# Antibody Fv variants against an archaeal PEP-utilising enzyme mobile domain-containing protein

Target sequence: MSSWWPAELRRVGVGLITLRLSAEGELRVVKSIQDVIKLWKEGPDGKIVLVEDAGTTTLAPVLPKLAGVVCTSGALGSHLAIVTRELQIPALMGTKLETSESLDRKRVAIQPDEGAGGVLLLSE

Starting Fv, with heavy (HC) and light (LC) chains each numbered sequentially: VH: QVQLVQSGAEVKKPGSSVKVSCKASGYTSDVNSIEWVRQAPGQGLEWMGIIFLEENVADYNQRFKGRVTITADESTSTAYMELSSLRSEDTAVYYCARFSVFRKNAFDLWGQGTLVTVSS VL: DIVMTQTPLSLSVTPGQPASISCRSSQSLLLSNGKNSLHWYLQKPGQSPQLLIYEASNRDSGVPDRFSGSGSGTDFTLKISRVEAEDVGVYYCMQRLRIPPTFGQGTKLEIK

This is the structural model for those sequences.
């Protein structure tokens, strides 16, 4: 089996996962409603969204279509966590990012870890 | 319980504009955006655009080529759709609707519709 | 734009008989979580559209179990196992995966 095909995965974040499900896709940084509209126009299906705000109002047009969510704030009881769980979309809450590099438009994965823990992995 | 209530029917001449209102009443904290859909007589449904009420940011179906403007007054939970340079082909029922993320991921609440007739 | 194509455009059914409506999309509506961004609406005469089926197969609250939705990707079907008089109207499929949301042309159901 060739080592050239499996992507090298590097942990770039740690948080609390809302569902014990993995997801992968192109990460999109969302900071405003304009970013949400842009994502909706470009195709939100299969994307993983990185947000700071654990509120869900801004993400509403795209949220049910996402592969996953990474949120740098909040906890498992947060509104975003509750809604994503109901939609059966894994969310990584209270994520502490372990890199200063931009993750926008990079291929990433969310994976469960021990207990309620989860990790954000960067595909290189 | 939330309802979407629209302004009344209008008769307009070609070349003029029309502005239709859509007010969310009842438990309005669940209404974060309003979308507009029209239906010409005997025809299908056509999406026109969306407004996010708090942000007052809109986006549009490009086929209306800048003839449509959607605005909001967040303090009254009211959205407005203005269509300019009216033609007879714009004769239609105009609906406002809300998309439900929590329940259905679909348009689950519709206004009663506003008939706009464009005739000379 | 994602084009939604319904067949048939008109359907005349004897009460108690089944009905079937097809909807085809020009792009896949299948999401990574296994759900489809495809919905069915009924517009009864003189009324606003009302939701019947969301995400291809889920009945809205209060919708009778004689209605069922199926399909995935680009091909979807709405079935009525036994048509009743209250089912008359125009049925639309709709996608909201991408801007602009688009509807099928509609299927008019009538009672014979």
């Amino acid at each position: 089996m060739s080592s050239w095909w499996p992507a090298e995965l590097r942990r770039v974040g740690v948080g609390l996962i809302t569902l014990r499900l993995s997801a992968e896709g192109e990460l999109r940084v969302v900071k405003s409603i304009q970013d949400v509209i842009k994502l909706w126009k470009e195709g939100p299906d299969g994307k993983i969204v990185l947000v700071e705000d654990a509120g869900t109002t801004t993400l509403a047009p795209v949220l049910p279509k996402l592969a996953g969510v990474v949120c740098t704030s909040g906890a498992l009881g947060s509104h975003l966590a509750i809604v994503t769980r109901e939609l059966q979309i894994p969310a990584l809450m209270g994520t502490k990012l372990e890199t200063s590099e931009s993750l926008d438009r990079k291929r990433v994965a969310i994976q469960p870890d021990e207990g309620a823990g989860g990790v954000l992995l960067l595909s290189e | 319980q939330v309802q979407l209530v629209q302004s009344g029917a209008e008769v307009k001449k070609p070349g003029s504009s029309v502005k239709v209102s859509c007010k969310a009443s009842g438990y309005t904290s669940d209404v974060n955006s309003i979308e507009w859909v029209r239906q010409a007589p005997g025809q299908g449904l056509e999406w026109m655009g969306i407004i996010f009420l708090e942000e007052n940011v809109a986006d549009y179906n490009q086929r209306f080529k800048g003839r449509v403007t959607i605005t909001a007054d967040e303090s009254t939970s009211t959205a407005y759709m203005e269509l300019s340079s009216l033609r007879s082909e714009d004769t239609a029922v105009y609906y406002c609707a809300r998309f439900s993320v929590f329940r259905k991921n679909a348009f689950d609440l519709w206004g009663q519709g506003t008939l706009v007739t464009v005739s000379s | 734009d994602i084009v939604m194509t319904q067949t048939p455009l008109s359907l005349s059914v004897t009460p108690g008989q089944p009905a079937s409506i097809s909807c085809r999309s020009s792009q896949s509506l299948l999401l990574s979580n296994g759900k489809n961004s495809l919905h069915w609406y009924l517009q009864k005469p003189g009324q606003s559209p009302q939701l019947l089926i969301y995400e291809a197969s889920n009945r809205d609250s209060g919708v009778p179990d004689r209605f069922s939705g199926s399909g995935s990707g680009t091909d979807f079907t709405l079935k009525i196992s036994r048509v009743e008089a209250e089912d008359v109207g125009v049925y639309y499929c709709m996608q909201r995966l991408r801007i602009p949301p688009t509807f099928g042309q509609g299927t008019k159901l009538e009672i014979k």

All structures and outcomes here are computational predictions, not measurements.

## LC N33E

LC Asn33, in CDR-L1, grazes target Pro64, Leu87, Gln88 and Ile89. Does glutamate here strengthen predicted binding?

Result: No, it stays about the same. Glu33 only brushes target Gln88, apparently finding no partner for its charge. The start remains the reference.

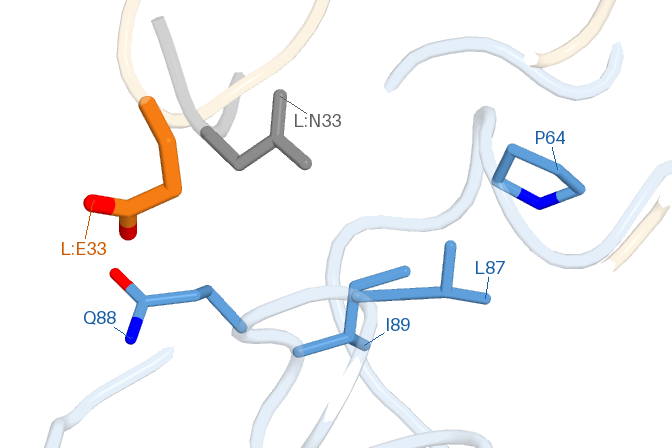
LC N33E near target Pro64, Leu87, Gln88 and Ile89, with the old side chain gray, the new orange and target residues blue. In every panel, a dashed line is a polar contact in that particular model; the text goes by what most predictions agree on, which may be fewer bonds.

## LC S32L

LC Ser32, in CDR-L1, lightly touches target Leu66 and Ala67. Does leucine hurt predicted binding?

Result: Yes, it hurts. Leu32 cannot be placed reliably, so contacts offer no explanation. Serine stays.

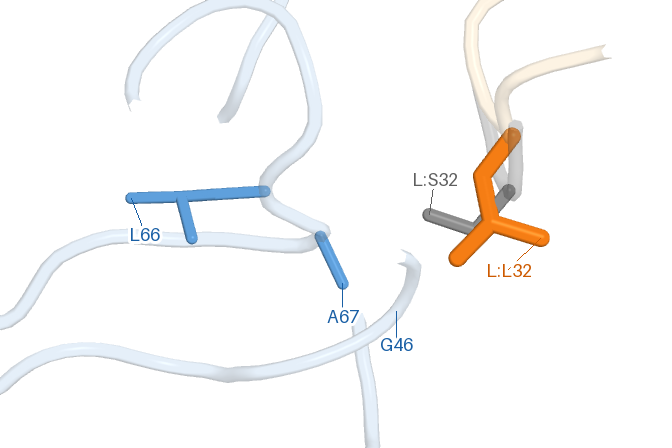
LC S32L with target Gly46, Leu66 and Ala67.

## HC F52M

HC Phe52, in CDR-H2, rests against target Ile33, Ile37 and Pro61. Does methionine impair modelled binding?

Result: Yes, it is impaired. Met52 keeps target Ile33 and Pro61 but loses Ile37, though that loss alone may not explain the drop. Phenylalanine stays.

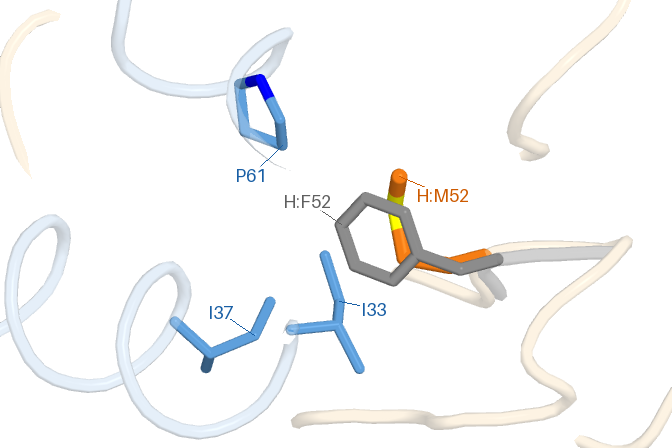
HC F52M with target Ile33, Ile37 and Pro61.

## LC I99K

LC Ile99, in CDR-L3, lies against the target's helical Trp40 and Lys41. Should we expect the lysine design to bind worse than the reference?

Result: No, it is predicted to bind better and becomes the reference. Lys99 keeps both contacts and adds a backbone-to-backbone hydrogen bond with target Trp40, which HC Trp47 now also touches. A better fit around Trp40 may outweigh two costs at target Lys41: a nearby like charge and a lost salt bridge to HC Asp59.

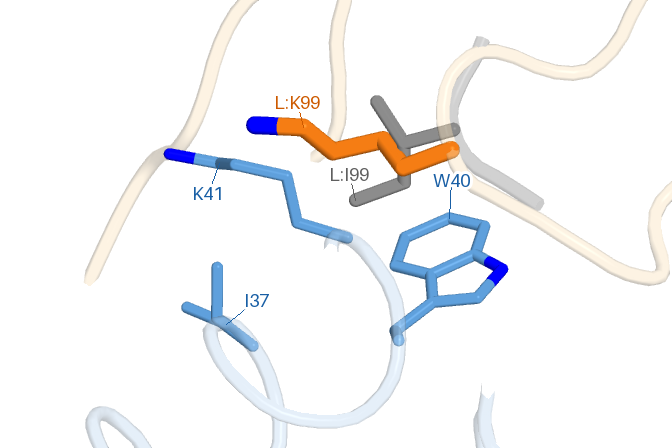
LC I99K with target Ile37, Trp40 and Lys41.

## LC L97R

LC Leu97, in CDR-L3, nestles against target loop residues Pro44, Asp45 and Lys65. Does arginine strengthen predicted binding?

Result: No, it gets far weaker, so leucine stays. Arg97 has no dependable modelled position, which leaves repulsion from target Lys65 as only a guess.

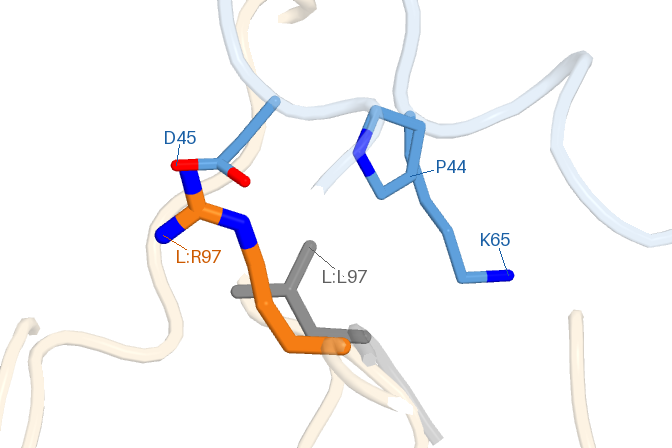
LC L97R laid onto the earlier design's pose, with target Pro44, Asp45 and Lys65.

## LC S37D

LC Ser37, in CDR-L1, just reaches target Lys65. Does aspartate hurt computed binding?

Result: No, it helps, and this design becomes the reference. Asp37 forms a salt bridge with target Lys65. Turning a marginal contact into a pair of opposite charges probably explains the gain.

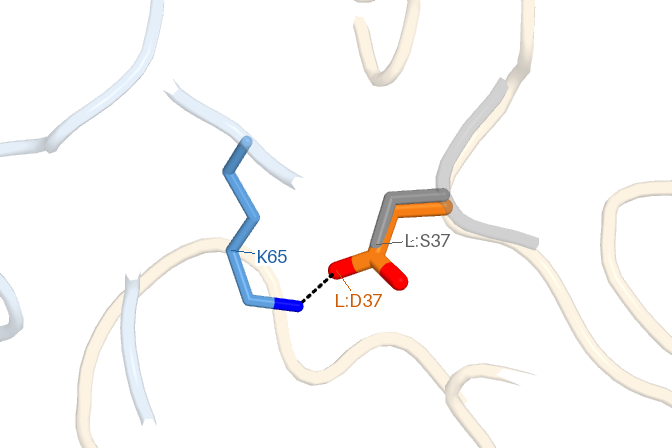
LC S37D with target Lys65.

## LC L97E

LC Leu97 still contacts target Pro44, Asp45 and Lys65. Does glutamate impair predicted binding?

Result: Yes, severely. Glu97 keeps only target Lys65. Despite new contacts elsewhere, LC Arg96 loses its backbone hydrogen bond to that lysine, and LC Arg98 its salt bridge to target Asp45. Since both charges fare badly here, the site likely favors a nonpolar side chain. Leucine stays.

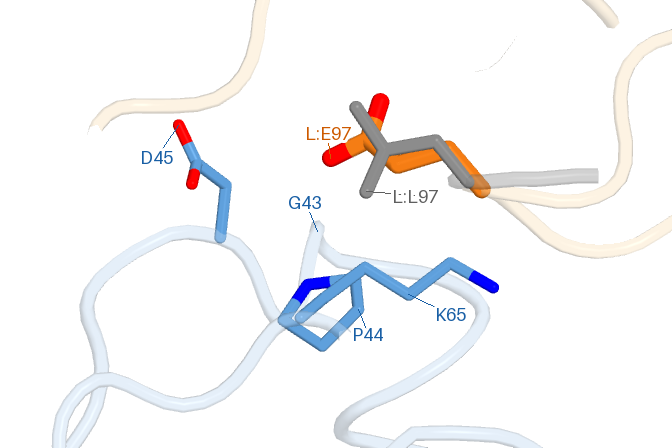
LC L97E with target Gly43, Pro44, Asp45 and Lys65.

## LC D37Q

LC Asp37 pairs with target Lys65. Should the glutamine design be expected to bind worse than the reference?

Result: Yes, far worse in the prediction. Gln37 only skims target Lys65, and HC Asn105 loses its hydrogen bond to that residue. Serine and glutamine are both polar but neutral, so the negative charge seems to be what matters. Aspartate stays.

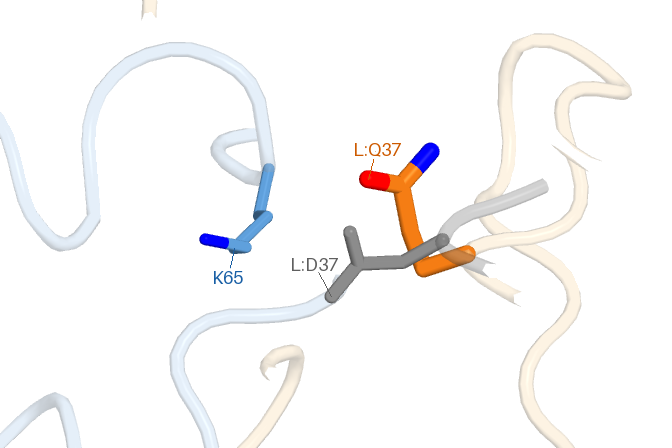
LC D37Q with target Lys65.

## HC K104G

HC Lys104, in CDR-H3, makes no consistent contact with the target. Does glycine strengthen modelled binding?

Result: Yes, it does, and this design becomes the reference. The Gly104 backbone hydrogen-bonds to target Lys65, while HC Asn105 loses its own bond there. HC Phe99 gains target Ala60 and Pro61, and HC Phe102 gains target Glu86. Glycine's flexibility, or the removal of a positive charge, may let the loop settle closer.

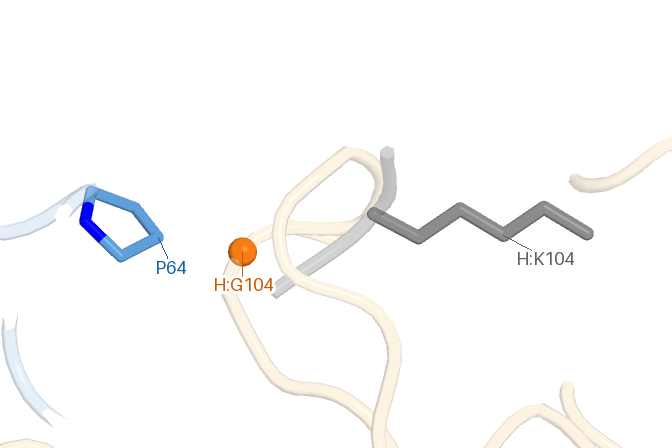
HC K104G with target Pro64, the old binder laid onto the new pose.

## HC D59K

HC Asp59, in CDR-H2, leans on target Ile37. Does lysine hurt predicted binding?

Result: Yes, it hurts. Lys59 still touches target Ile37, while LC Leu97 loses target Lys65. The reversed charge may be unwelcome near target Lys41, this position's earlier salt-bridge partner. Aspartate stays.

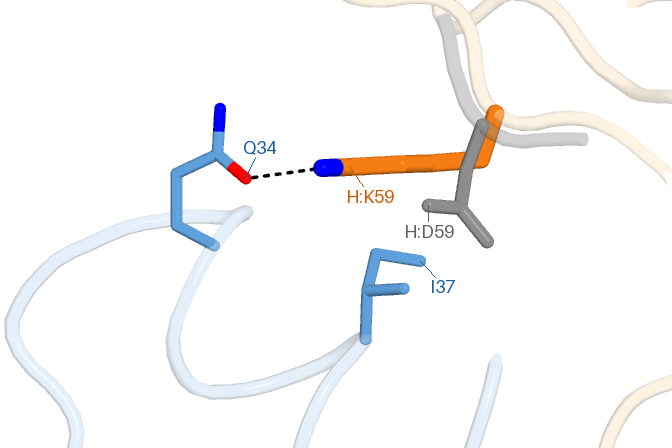
HC D59K with target Gln34 and Ile37.

## LC K99L

LC Lys99 contacts target Trp40 and Lys41 and shares a backbone hydrogen bond with the former. Does leucine impair computed binding?

Result: No, it is left about intact. Leu99 keeps both contacts without the hydrogen bond. HC Ile50 takes over from HC Trp47 on target Trp40, and HC Asp59 regains its salt bridge to target Lys41, plausibly compensating. Lysine stays.

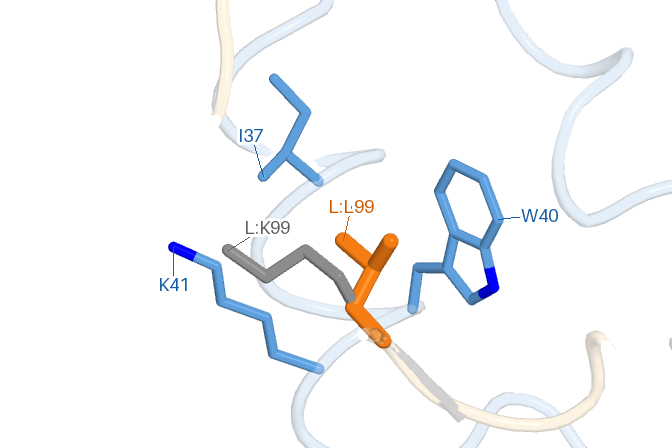
LC K99L with target Ile37, Trp40 and Lys41.

## LC L30K

LC Leu30, in CDR-L1, grazes target Asp45. Should we expect the lysine design to bind worse than the reference?

Result: No, predicted binding is about the same. Lys30 finds no stable partner. Target Asp45 trades LC Leu31 and Ser32 for LC Leu97 and Arg98, apparently an even exchange. The reference stands.

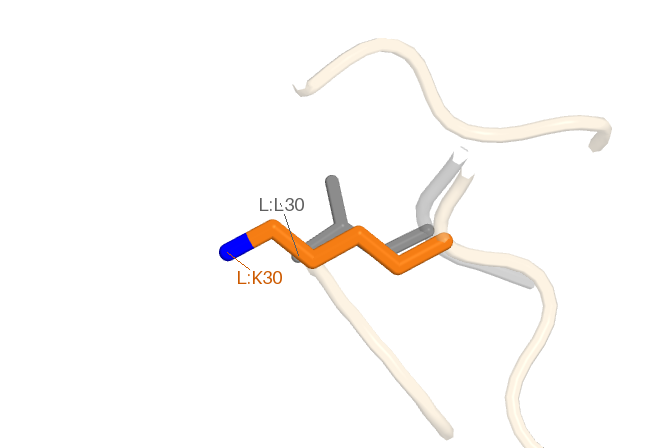
LC L30K, with no target residue close enough to draw.

## LC H39W

LC His39, in CDR-L1, has no lasting contact with the target. Does tryptophan strengthen predicted binding?

Result: No, it gets weaker. Trp39 brushes target Lys65, while HC Asn105 and LC Leu97 stop packing against that lysine, and LC Leu97 also loses target Pro44. The larger ring may crowd its neighbors. Histidine stays.

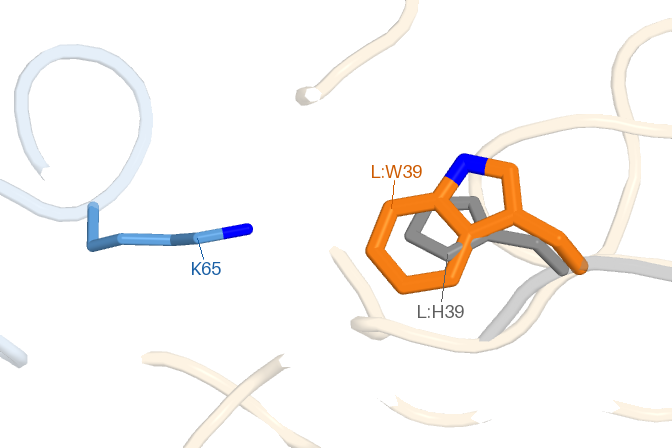
LC H39W with target Lys65.

## LC K99T

LC Lys99 still sits against target Trp40 and Lys41, backbone-bonded to the tryptophan. Does threonine hurt modelled binding?

Result: No, it is essentially unchanged. As with leucine, both contacts persist, the hydrogen bond goes, and HC Asp59 again pairs with target Lys41. A positive charge seems unnecessary here, though lysine stays.

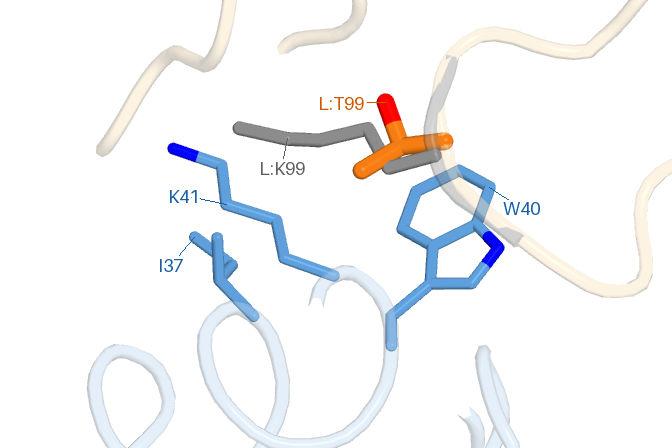
LC K99T with target Ile37, Trp40 and Lys41.

## HC F99Y

HC Phe99, in CDR-H3, lies on target Ala60 and Pro61. Does tyrosine impair predicted binding?

Result: No, it remains much the same. Tyr99 keeps target Ala60 but loses Pro61, and its hydroxyl gains no evident partner. Phenylalanine stays.

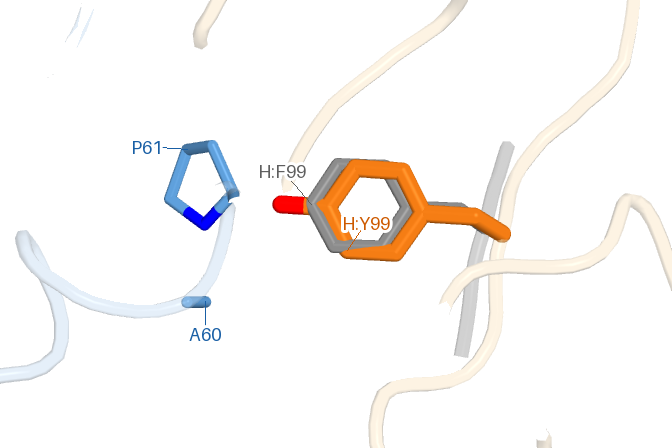
HC F99Y with target Ala60 and Pro61.

## LC K35N

LC Lys35, in CDR-L1, makes glancing contact with target Leu87. Should the asparagine design be expected to bind worse than the reference?

Result: No, the prediction is about the same. Asn35 makes no consistent target contact, suggesting a peripheral position, and target Asp45 again shifts its contacts from CDR-L1 to CDR-L3. The reference stands.

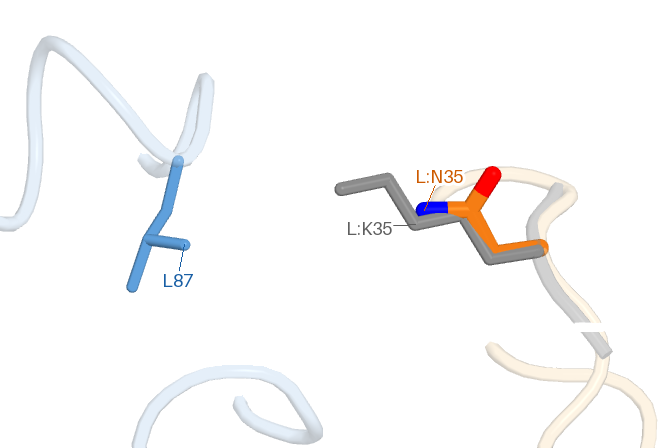
LC K35N with target Leu87.

## HC F52V

HC Phe52 spans target Ile33, Ile37 and Pro61. Does valine strengthen computed binding?

Result: No, it stays about the same, and phenylalanine is kept. Val52 retains only target Ile33. Elsewhere, CDR-L1 loses hydrogen bonds, while HC Ile50 gains target Trp40 and LC Leu97 and Arg98 engage target Asp45, perhaps compensating. Methionine kept more local contact yet fell below an earlier reference, so packing at this position cannot explain both outcomes.

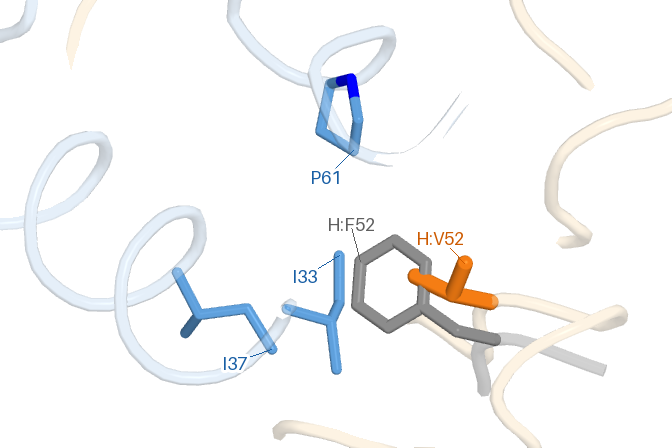
HC F52V with target Ile33, Ile37 and Pro61.

## LC I99K + LC S37D + HC K104G

The best design in the series carries these three replacements and is predicted to bind far better than the start.

Its sequence: VH: QVQLVQSGAEVKKPGSSVKVSCKASGYTSDVNSIEWVRQAPGQGLEWMGIIFLEENVADYNQRFKGRVTITADESTSTAYMELSSLRSEDTAVYYCARFSVFRGNAFDLWGQGTLVTVSS VL: DIVMTQTPLSLSVTPGQPASISCRSSQSLLLSNGKNDLHWYLQKPGQSPQLLIYEASNRDSGVPDRFSGSGSGTDFTLKISRVEAEDVGVYYCMQRLRKPPTFGQGTKLEIK

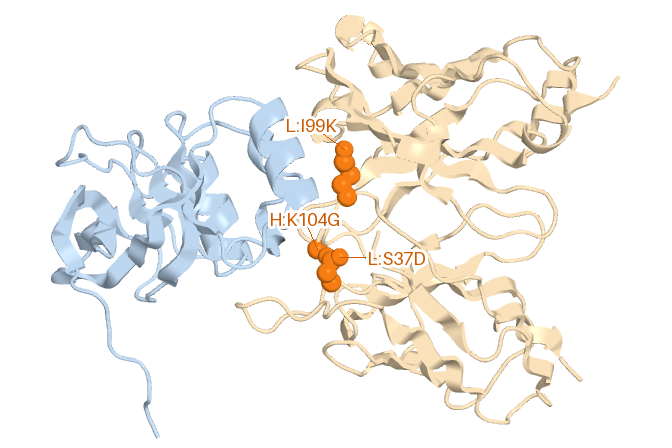
The whole final complex, target pale blue and binder pale orange, with side chains that differ from the start as orange spheres.

What does this target want from a binder? The predictions favor surrounding target Lys65 with a negative charge at LC 37, nonpolar leucine at LC 97, and glycine at HC 104, whose backbone supplies a hydrogen bond.

Target Trp40 is enclosed by HC Trp47 and LC Arg96, Lys99 and Pro101. At LC 99, lysine outranks isoleucine, but leucine and threonine do about as well as lysine in the final background. HC Phe52 covers target Ile33, Ile37 and Pro61, with valine tolerated, and either phenylalanine or tyrosine serves at HC 99 beside target Ala60.

The predictions most strongly disfavor arginine or glutamate at LC 97 and glutamine in place of LC Asp37. They also count against lysine at HC 59, methionine at HC 52, and added bulk from leucine at LC 32 or tryptophan at LC 39.